# An antibody Fv against a stress-response A/B barrel domain-containing protein from Hymenochaetales

Target sequence: MNIVLVKFTEGATSAQKEDWKRRISFLPSAIPEIKSLVCGKKIAHARDQGWDDGVILTFDNIYDMHTYSDATAHKEYQQATAEQTADKLIFDIEA

Starting Fv, numbered sequentially along the heavy (H:) and light (L:) chains, with unprefixed residues belonging to the target: VH: QVQLQQPGAEVVKPGASVRLSCKASGYTFTKYFMNWVKQRPGQGLEWIGNIILVKDEINHNEKFKSKATLTADTSSSTAYMQLSSLTSDDSAVYYCARARIFLEGFDYWGQGTTLTVSS VL: DVQMTQSPASLSVSVGETVTITCRASENVLVLLAWYQQKQGKSPQLLVYARSKLAAGVPSRFSGSGSGTQYSLKINSLQSEDFGSYYCQHNLGTPHTFGSGTKLEIK

A model of the two together, with the target as the first chain:
């Protein structure tokens, strides 16, 4: 399980935030190693620590997760969304 | 080799409908976005809309939402655009163009179909 | 919708000159900008995507750049085959609006 939290760039517009969410929704269709991707509406929480949104990805095994990490489509996704995202927290667990 | 094949010309009467085709080859049709672009003689490029095949999603420029109906047949790797209630303003070259998923440059274009709406 | 204002509308220039074409977006479209070349009677061809990445086969005399709402295509050492029309396009959501175009005429 791969958990990614994002902080949007200061002053990011609604269009830029929606663009991040739109592009992330294409990852499973571009990268078949992704078993599932969940990106919903963030619920405000007192302990958010300033994180604005997030996504949860699952994989069948750690090899599929590494294939995803190295995929050209993943790198293009990162390039397309880099300027509206100021910071990321990545948290991986094996279940 | 990536190719997008379009008919060269169509001549139709005002008030009619026409269905333009764009046959894709040389790549996995469902892994890219298919876009349609209008260009009147001596004029610039106008984005009409696209089909995002993997999500069964269609997006239109609002200007063309009632004019253009976008469809595709994945078994033949062919995209279609139907234009309805044709007027002389619809006389133009119509391109199909493939877009990359994430960086979205239109990297391959059809040769265009020249549509003439004439009485 | 993001509007794209492109300038100049036309240029008449000599082979060997350096040309800059500008595109102003009504809001910051980030990296999500492309440039196209269209030669007379032909389909557009992608020159630049992701603001500054050259498409396959495009000569290194072409370069794209941008900051904030202002984006530029630069052509160093213009060649006779570079004449035609040039269009910018944003990809921050839909519609994927094109600029009005710049006609480059070679003297």

Every structure and binding outcome described here is a computational prediction, not a measurement.

## Step 1: H:I101T and L:R51T

With H:I101T and L:R51T, predicted affinity decreases sharply. H:Ile101, in CDR-H3, lies against the target's Phe26, while L:Arg51, in CDR-L2, has no consistent partner. Threonine offers the ring less hydrophobic surface, which may be the cost, but the variant cannot be placed reliably and the two changes cannot be separated. The starting Fv remains the working design.

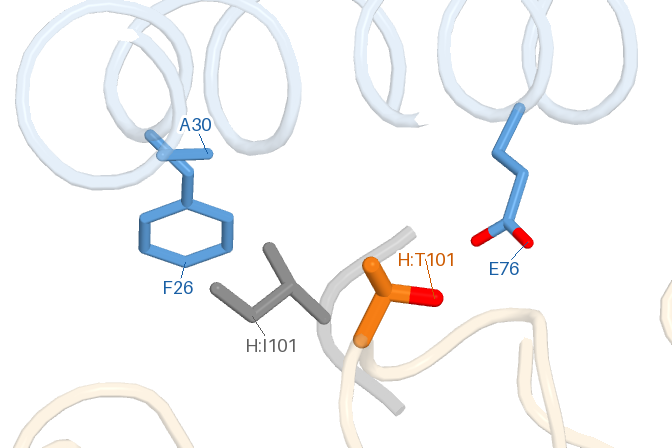
H:I101T overlaid on the earlier pose near Phe26, Ala30 and Glu76, with the old side chain gray, the new one orange and target residues blue. In every panel, a dashed line is a polar contact in that particular model; a bond that most other predictions lack is treated as absent in the text.

## Step 2: H:F102D and L:L30H

Combining H:F102D with L:L30H is predicted to weaken binding greatly. H:Phe102 nestles among Arg23, Phe26, Leu27, Ala30, Ala73, Glu76 and Tyr77, and its backbone hydrogen-bonds to Arg23. L:Leu30, in CDR-L1, rests on Gln16, Glu83 and Gln84. No dependable pose emerges, but a carboxylate in a largely hydrophobic pocket beside Glu76 is a likely liability.

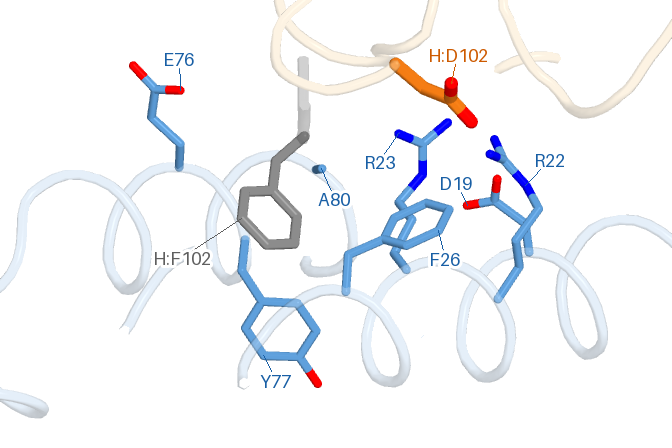
H:F102D superimposed on the earlier pose, with Arg23, Phe26, Glu76 and Tyr77.

## Step 3: L:L30D and L:L32V

The pair L:L30D and L:L32V comes out far behind in the prediction. Aspartate would bring a negative charge close to Glu83, and valine may be too short to reach Arg23 and Ala80 as L:Leu32 does. Both are inferences from the old contacts, since the new binding mode is uncertain.

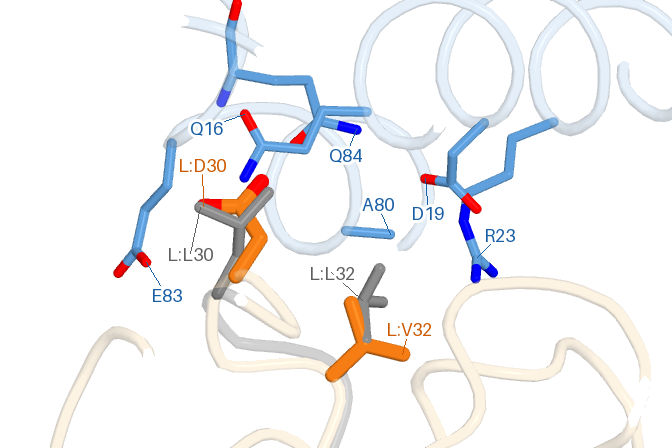
L:L30D and L:L32V on the earlier pose, near Arg23, Ala80, Glu83 and Gln84.

## Step 4: L:L30I and L:G93D

Together, L:L30I and L:G93D are predicted to be strongly deleterious, and the Fv finds no clear placement. Isoleucine keeps the hydrophobicity of L:Leu30 but branches closer to the backbone, which may alter the fit. L:Gly93, in CDR-L3, only grazes Asp19 and Arg22, and an aspartate there could repel Asp19 or strain the loop.

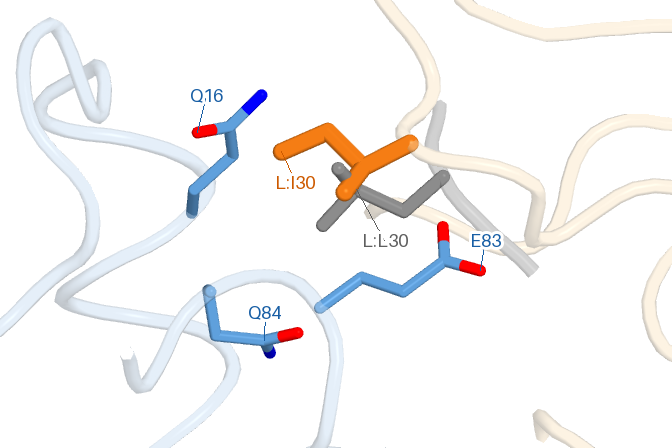
L:L30I overlaid on the earlier pose beside Gln16, Glu83 and Gln84.

## Step 5: H:F102Y and H:E104R

Introducing H:F102Y and H:E104R causes a large decrease in predicted affinity. H:Glu104 forms salt bridges with Arg22 and Arg23, so reversing its charge would turn attraction into repulsion. Tyrosine also adds a hydroxyl that the pocket may not accommodate, though without a trustworthy pose its share is unknown.

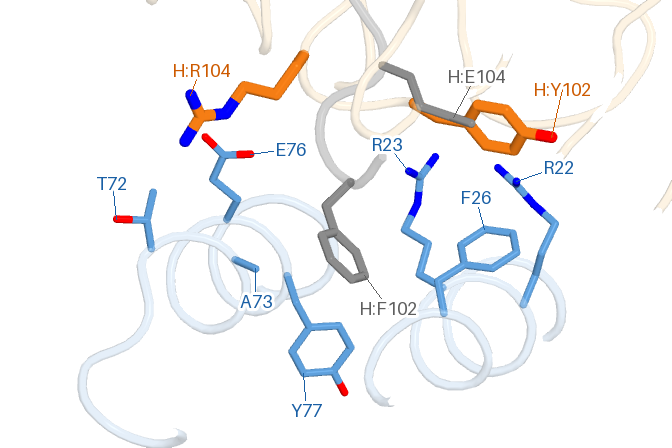
H:F102Y and H:E104R set into the earlier pose, with Arg22, Arg23, Phe26 and Tyr77.

## Step 6: H:R100Y and H:F102S

A variant carrying H:R100Y and H:F102S falls far behind in the prediction. Tyrosine cannot reproduce the salt bridge from H:Arg100 to Glu76, and serine would leave most of the phenylalanine's pocket empty. That lost burial is a plausible cause, although the complex is too uncertain to inspect.

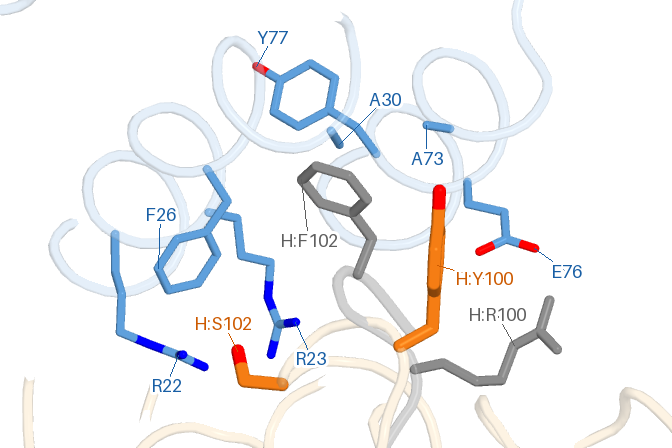
H:R100Y and H:F102S superimposed on the earlier pose, near Phe26, Ala73, Glu76 and Tyr77.

## Step 7: H:R100N and H:L103D

H:R100N with H:L103D is predicted to weaken binding severely, leaving no well-defined complex. H:Leu103 covers Glu76, Gln79 and Ala80 on a target helix. The changes remove a positive charge near Glu76 and add a negative one, probably a poor exchange, while also giving up the leucine's nonpolar surface.

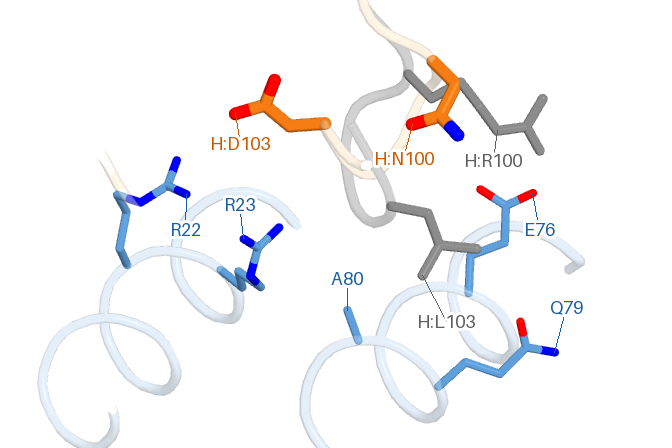
H:R100N and H:L103D on the earlier pose, beside Glu76, Gln79 and Ala80.

## Step 8: H:F33W and L:R51N

Predicted affinity decreases steeply with H:F33W and L:R51N. H:Phe33, in CDR-H1, joins H:Ile52, H:Ile101 and other heavy-chain residues around Phe26, and a larger indole might crowd that cluster. L:Arg51 has no stable target contact to lose, so the contacts say little about its replacement. The variant's pose is unresolved.

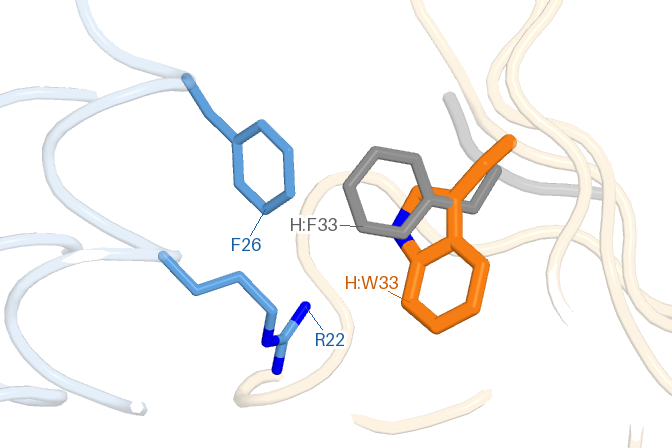
H:F33W overlaid on the earlier pose near Arg22 and Phe26.

## Step 9: H:F33L and H:I101R

The changes H:F33L and H:I101R are predicted to be highly deleterious. Both original residues touch Phe26, and one now loses its ring while the other becomes long and charged. No reliable pose results, but the outcome suggests that Phe26 prefers closely fitted nonpolar neighbors.

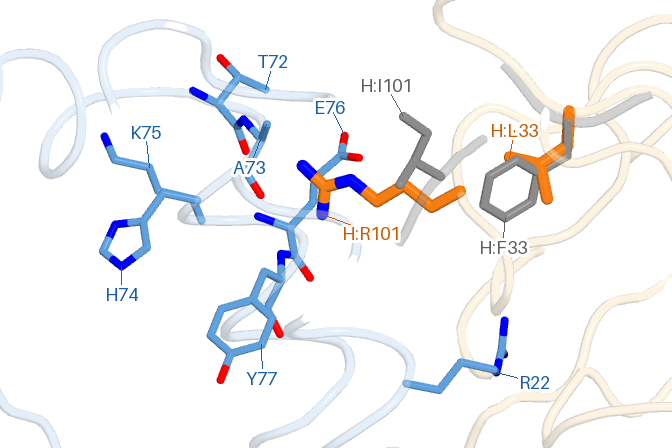
H:F33L and H:I101R placed on the earlier pose, with Arg22, Ala73, Glu76 and Tyr77.

## Step 10: L:V31I and L:N91Q

With L:V31I and L:N91Q, predicted affinity increases substantially. L:Val31 only brushes Glu83, whereas L:Ile31 sits against both Glu83 and Ala80, and L:Leu32 gives up its own contact with Ala80. L:Gln91 keeps the backbone hydrogen bond to Arg23 that asparagine makes.

The extra carbon at L:31 seems to fill space against the helix, where a small alanine lets a hydrophobic side chain come close. That is the more visible difference, but the glutamine may contribute too. Both changes enter the working design.

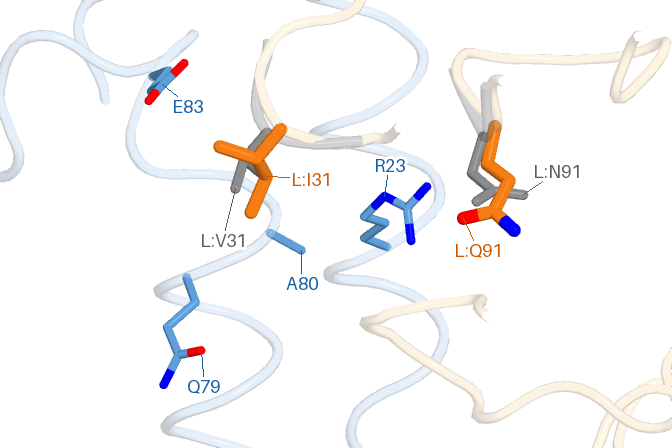
L:V31I and L:N91Q with Arg23, Gln79, Ala80 and Glu83.

## Step 11: H:R100F and L:L30Y

Adding H:R100F and L:L30Y puts the variant well behind the new working design in the prediction, a large loss. Phenylalanine cannot pair with the charge of Glu76, and tyrosine may fit poorly where leucine meets Gln16, Glu83 and Gln84. The placement is too doubtful to tell which matters more.

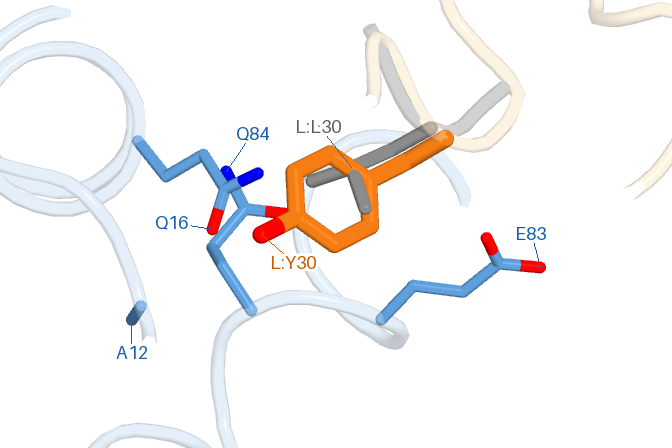
L:L30Y superimposed on the earlier pose near Gln16, Glu83 and Gln84.

## Step 12: L:L30H and L:I31D

L:L30H combined with L:I31D is predicted to weaken binding by a wide margin. Two neighboring aliphatic residues become polar, and the aspartate would face Glu83 in place of the isoleucine that covers it and Ala80. No convincing pose is found, consistent with this edge needing nonpolar contact despite the target's polar side chains.

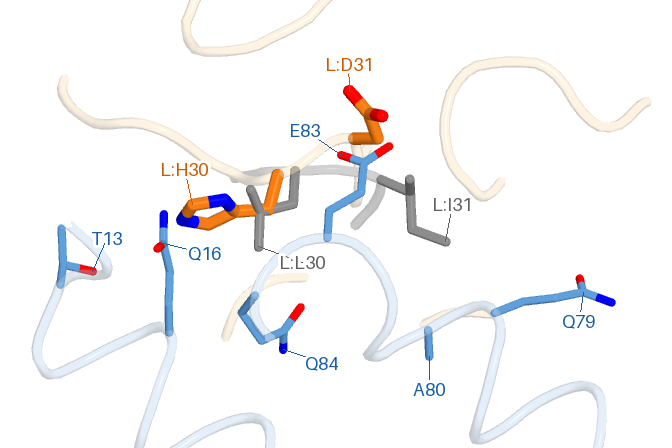
L:L30H and L:I31D on the earlier pose, with Gln16, Ala80, Glu83 and Gln84.

## Step 13: H:L103M and L:L92F

For H:L103M with L:L92F, the decrease in predicted affinity is large. H:Met103 retains Gln79 but loses Glu76 and Ala80. L:Phe92 touches the same Ala15, Gln16 and Asp19 as the leucine it replaces.

CDR-L1 also loosens: L:Glu27 loses its hydrogen bond to Thr13, L:Asn28 its backbone hydrogen bond to Gln16, and L:Ile31 its contact with Ala80. The flexible methionine may cover the helix less well, or the new ring may displace the neighboring loop.

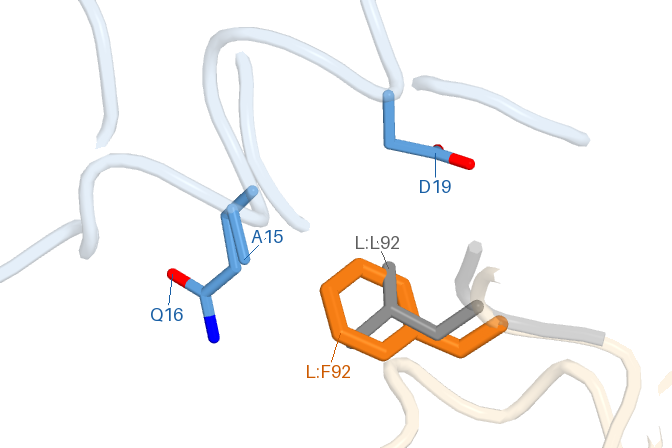
L:L92F beside Ala15, Gln16 and Asp19.

## Step 14: H:R100N and L:L92W

The combination of H:R100N and L:L92W is predicted to be very deleterious, and its pose is uncertain. Asparagine forfeits the Glu76 salt bridge, while tryptophan puts a still larger ring against Ala15, Gln16 and Asp19. Both aromatics at L:92 accompany large predicted losses, hinting at limited room, though neither is tested alone.

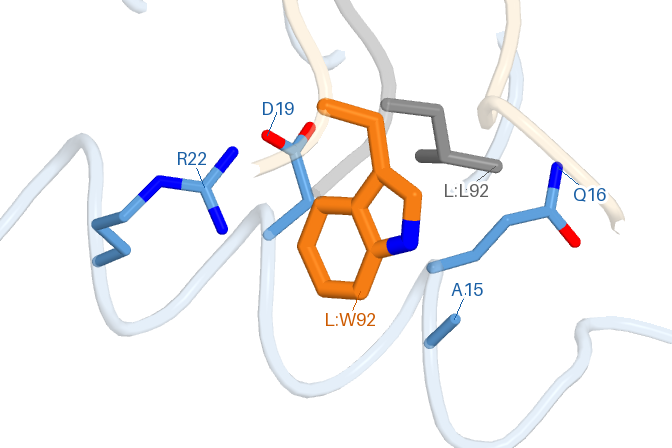
L:L92W near Ala15, Gln16, Asp19 and Arg22.

## Step 15: H:F102W and H:L103P

Making H:F102W and H:L103P is predicted to weaken binding markedly. H:Trp102 still reaches Phe26, Leu27, Ala73, Glu76 and Tyr77, but loses Ala30 and Arg23, including the backbone hydrogen bond. H:Pro103 touches only Ala80.

Arg23 also loses its salt bridge to H:Glu104 and its backbone hydrogen bond with L:Gln91, and L:Ile31 leaves Glu83. A new contact between H:Val54 and Phe26 does not compensate. A bulkier ring beside a constraining proline probably reshapes CDR-H3 and undoes the network around Arg23.

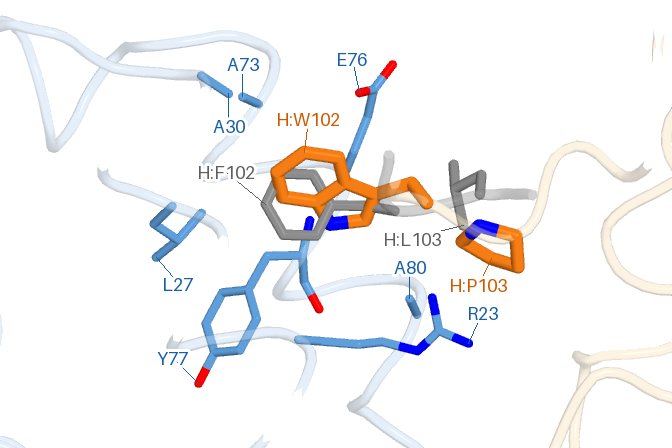
H:F102W and H:L103P among Arg23, Leu27, Ala30, Glu76, Tyr77 and Ala80.

## Step 16: H:L103F and H:G105D

H:L103F together with H:G105D comes out ahead in the prediction. H:Phe103 covers the same Glu76, Gln79 and Ala80 as leucine, perhaps more fully with its flat ring. H:Asp105, like the glycine, has no lasting target contact, so any effect is probably indirect.

Backbone hydrogen bonds appear between L:Gln91 and Arg22 and between L:Gly93 and Asp19. Against that, H:Arg100 loses its salt bridge to Glu76, H:Phe102 loses its packing against Arg23, and H:Glu104 comes near the like-charged Asp19. The interface seems to settle differently, and neither change can take sole credit. Both join the working design.

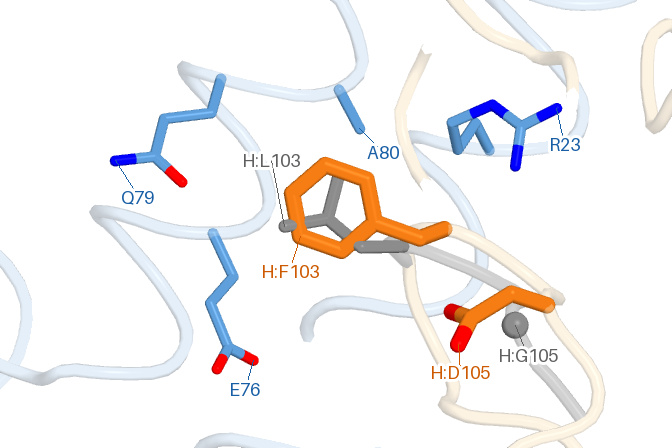
H:L103F and H:G105D with Arg23, Glu76, Gln79 and Ala80.

## Step 17: H:F33Y and L:I31L

Predicted affinity decreases greatly when H:F33Y is paired with L:I31L. H:Tyr33 still meets Phe26, but L:Leu31 keeps only Glu83 and no longer reaches Ala80. The working design's salt bridge from L:Arg51 to Glu83 disappears, as do the hydrogen bonds from L:Glu27 to Thr13 and L:Gln91 to Arg22. The losses fall on the light chain, suggesting that the branching of L:31 matters.

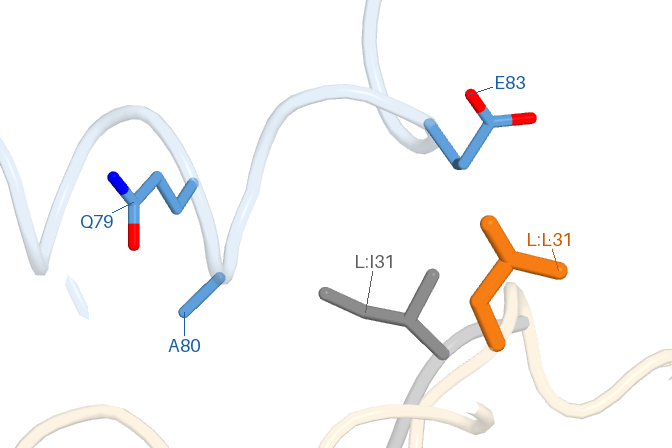
L:I31L beside Gln79, Ala80 and Glu83.

## Step 18: H:K55M and L:I31L

H:K55M alongside L:I31L comes out far behind in the prediction. In CDR-H2, H:Met55 trades the lysine's hydrogen bond to Ser25 for contact with Phe26, which H:Ile52 then loses. L:Leu31 again misses Ala80, and the L:Glu27–Thr13 and L:Arg51–Glu83 interactions again break. This repetition with a different partner change points toward L:I31L, without clearing the methionine.

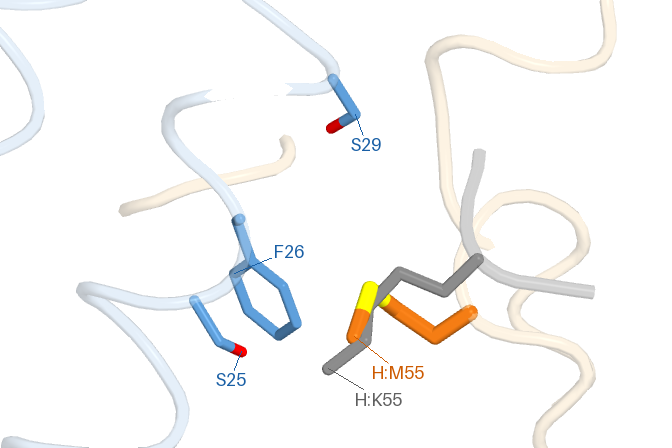
H:K55M near Ser25, Phe26 and Ser29.

## The resulting design

The best design is that of step 16, carrying H:L103F, H:G105D, L:V31I and L:N91Q. Its interface is confidently modelled, and its predicted affinity is far above that of the starting Fv.

Final sequence: VH: QVQLQQPGAEVVKPGASVRLSCKASGYTFTKYFMNWVKQRPGQGLEWIGNIILVKDEINHNEKFKSKATLTADTSSSTAYMQLSSLTSDDSAVYYCARARIFFEDFDYWGQGTTLTVSS VL: DVQMTQSPASLSVSVGETVTITCRASENVLILLAWYQQKQGKSPQLLVYARSKLAAGVPSRFSGSGSGTQYSLKINSLQSEDFGSYYCQHQLGTPHTFGSGTKLEIK

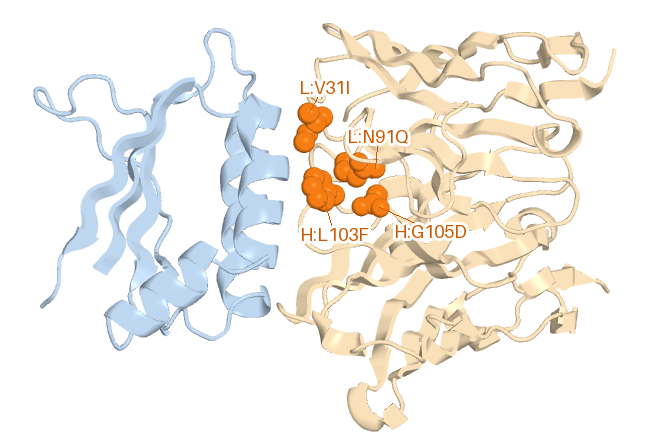
The whole final complex, with the target pale blue, the binder pale orange and side chains that differ from the start as orange spheres.

## What this target wants from a binder

The predictions favor a hydrophobic center on the target's helices. H:Phe102 fills the pocket lined by Phe26, Leu27, Ala30, Ala73, Glu76 and Tyr77, while H:Phe33, H:Ile52 and H:Ile101 surround Phe26. Beside them, phenylalanine at H:103 and isoleucine at L:31 are favored over the surface around Ala80. Leucines suit L:30, L:32 and L:92.

Around this center, the predictions favor an acidic H:104 facing Arg22 and Arg23, backbone hydrogen bonds involving L:Gln91, L:Gly93 and L:Asn28, and polar links from H:Lys55 to Ser25, L:Glu27 to Thr13 and L:Arg51 to Glu83. The H:Arg100 salt bridge appears dispensable, although every variant replacing that arginine is predicted to bind much more weakly.

The predictions argue against acidic side chains pointing at Glu76, Glu83 or Asp19, a positive charge at H:104, any of the tested replacements for H:Phe102, and aromatics at L:30 or L:92. Even similar residues, such as leucine for isoleucine at L:31, appear risky. Because all changes come in pairs, these preferences are inferences, firmest where a pattern recurs.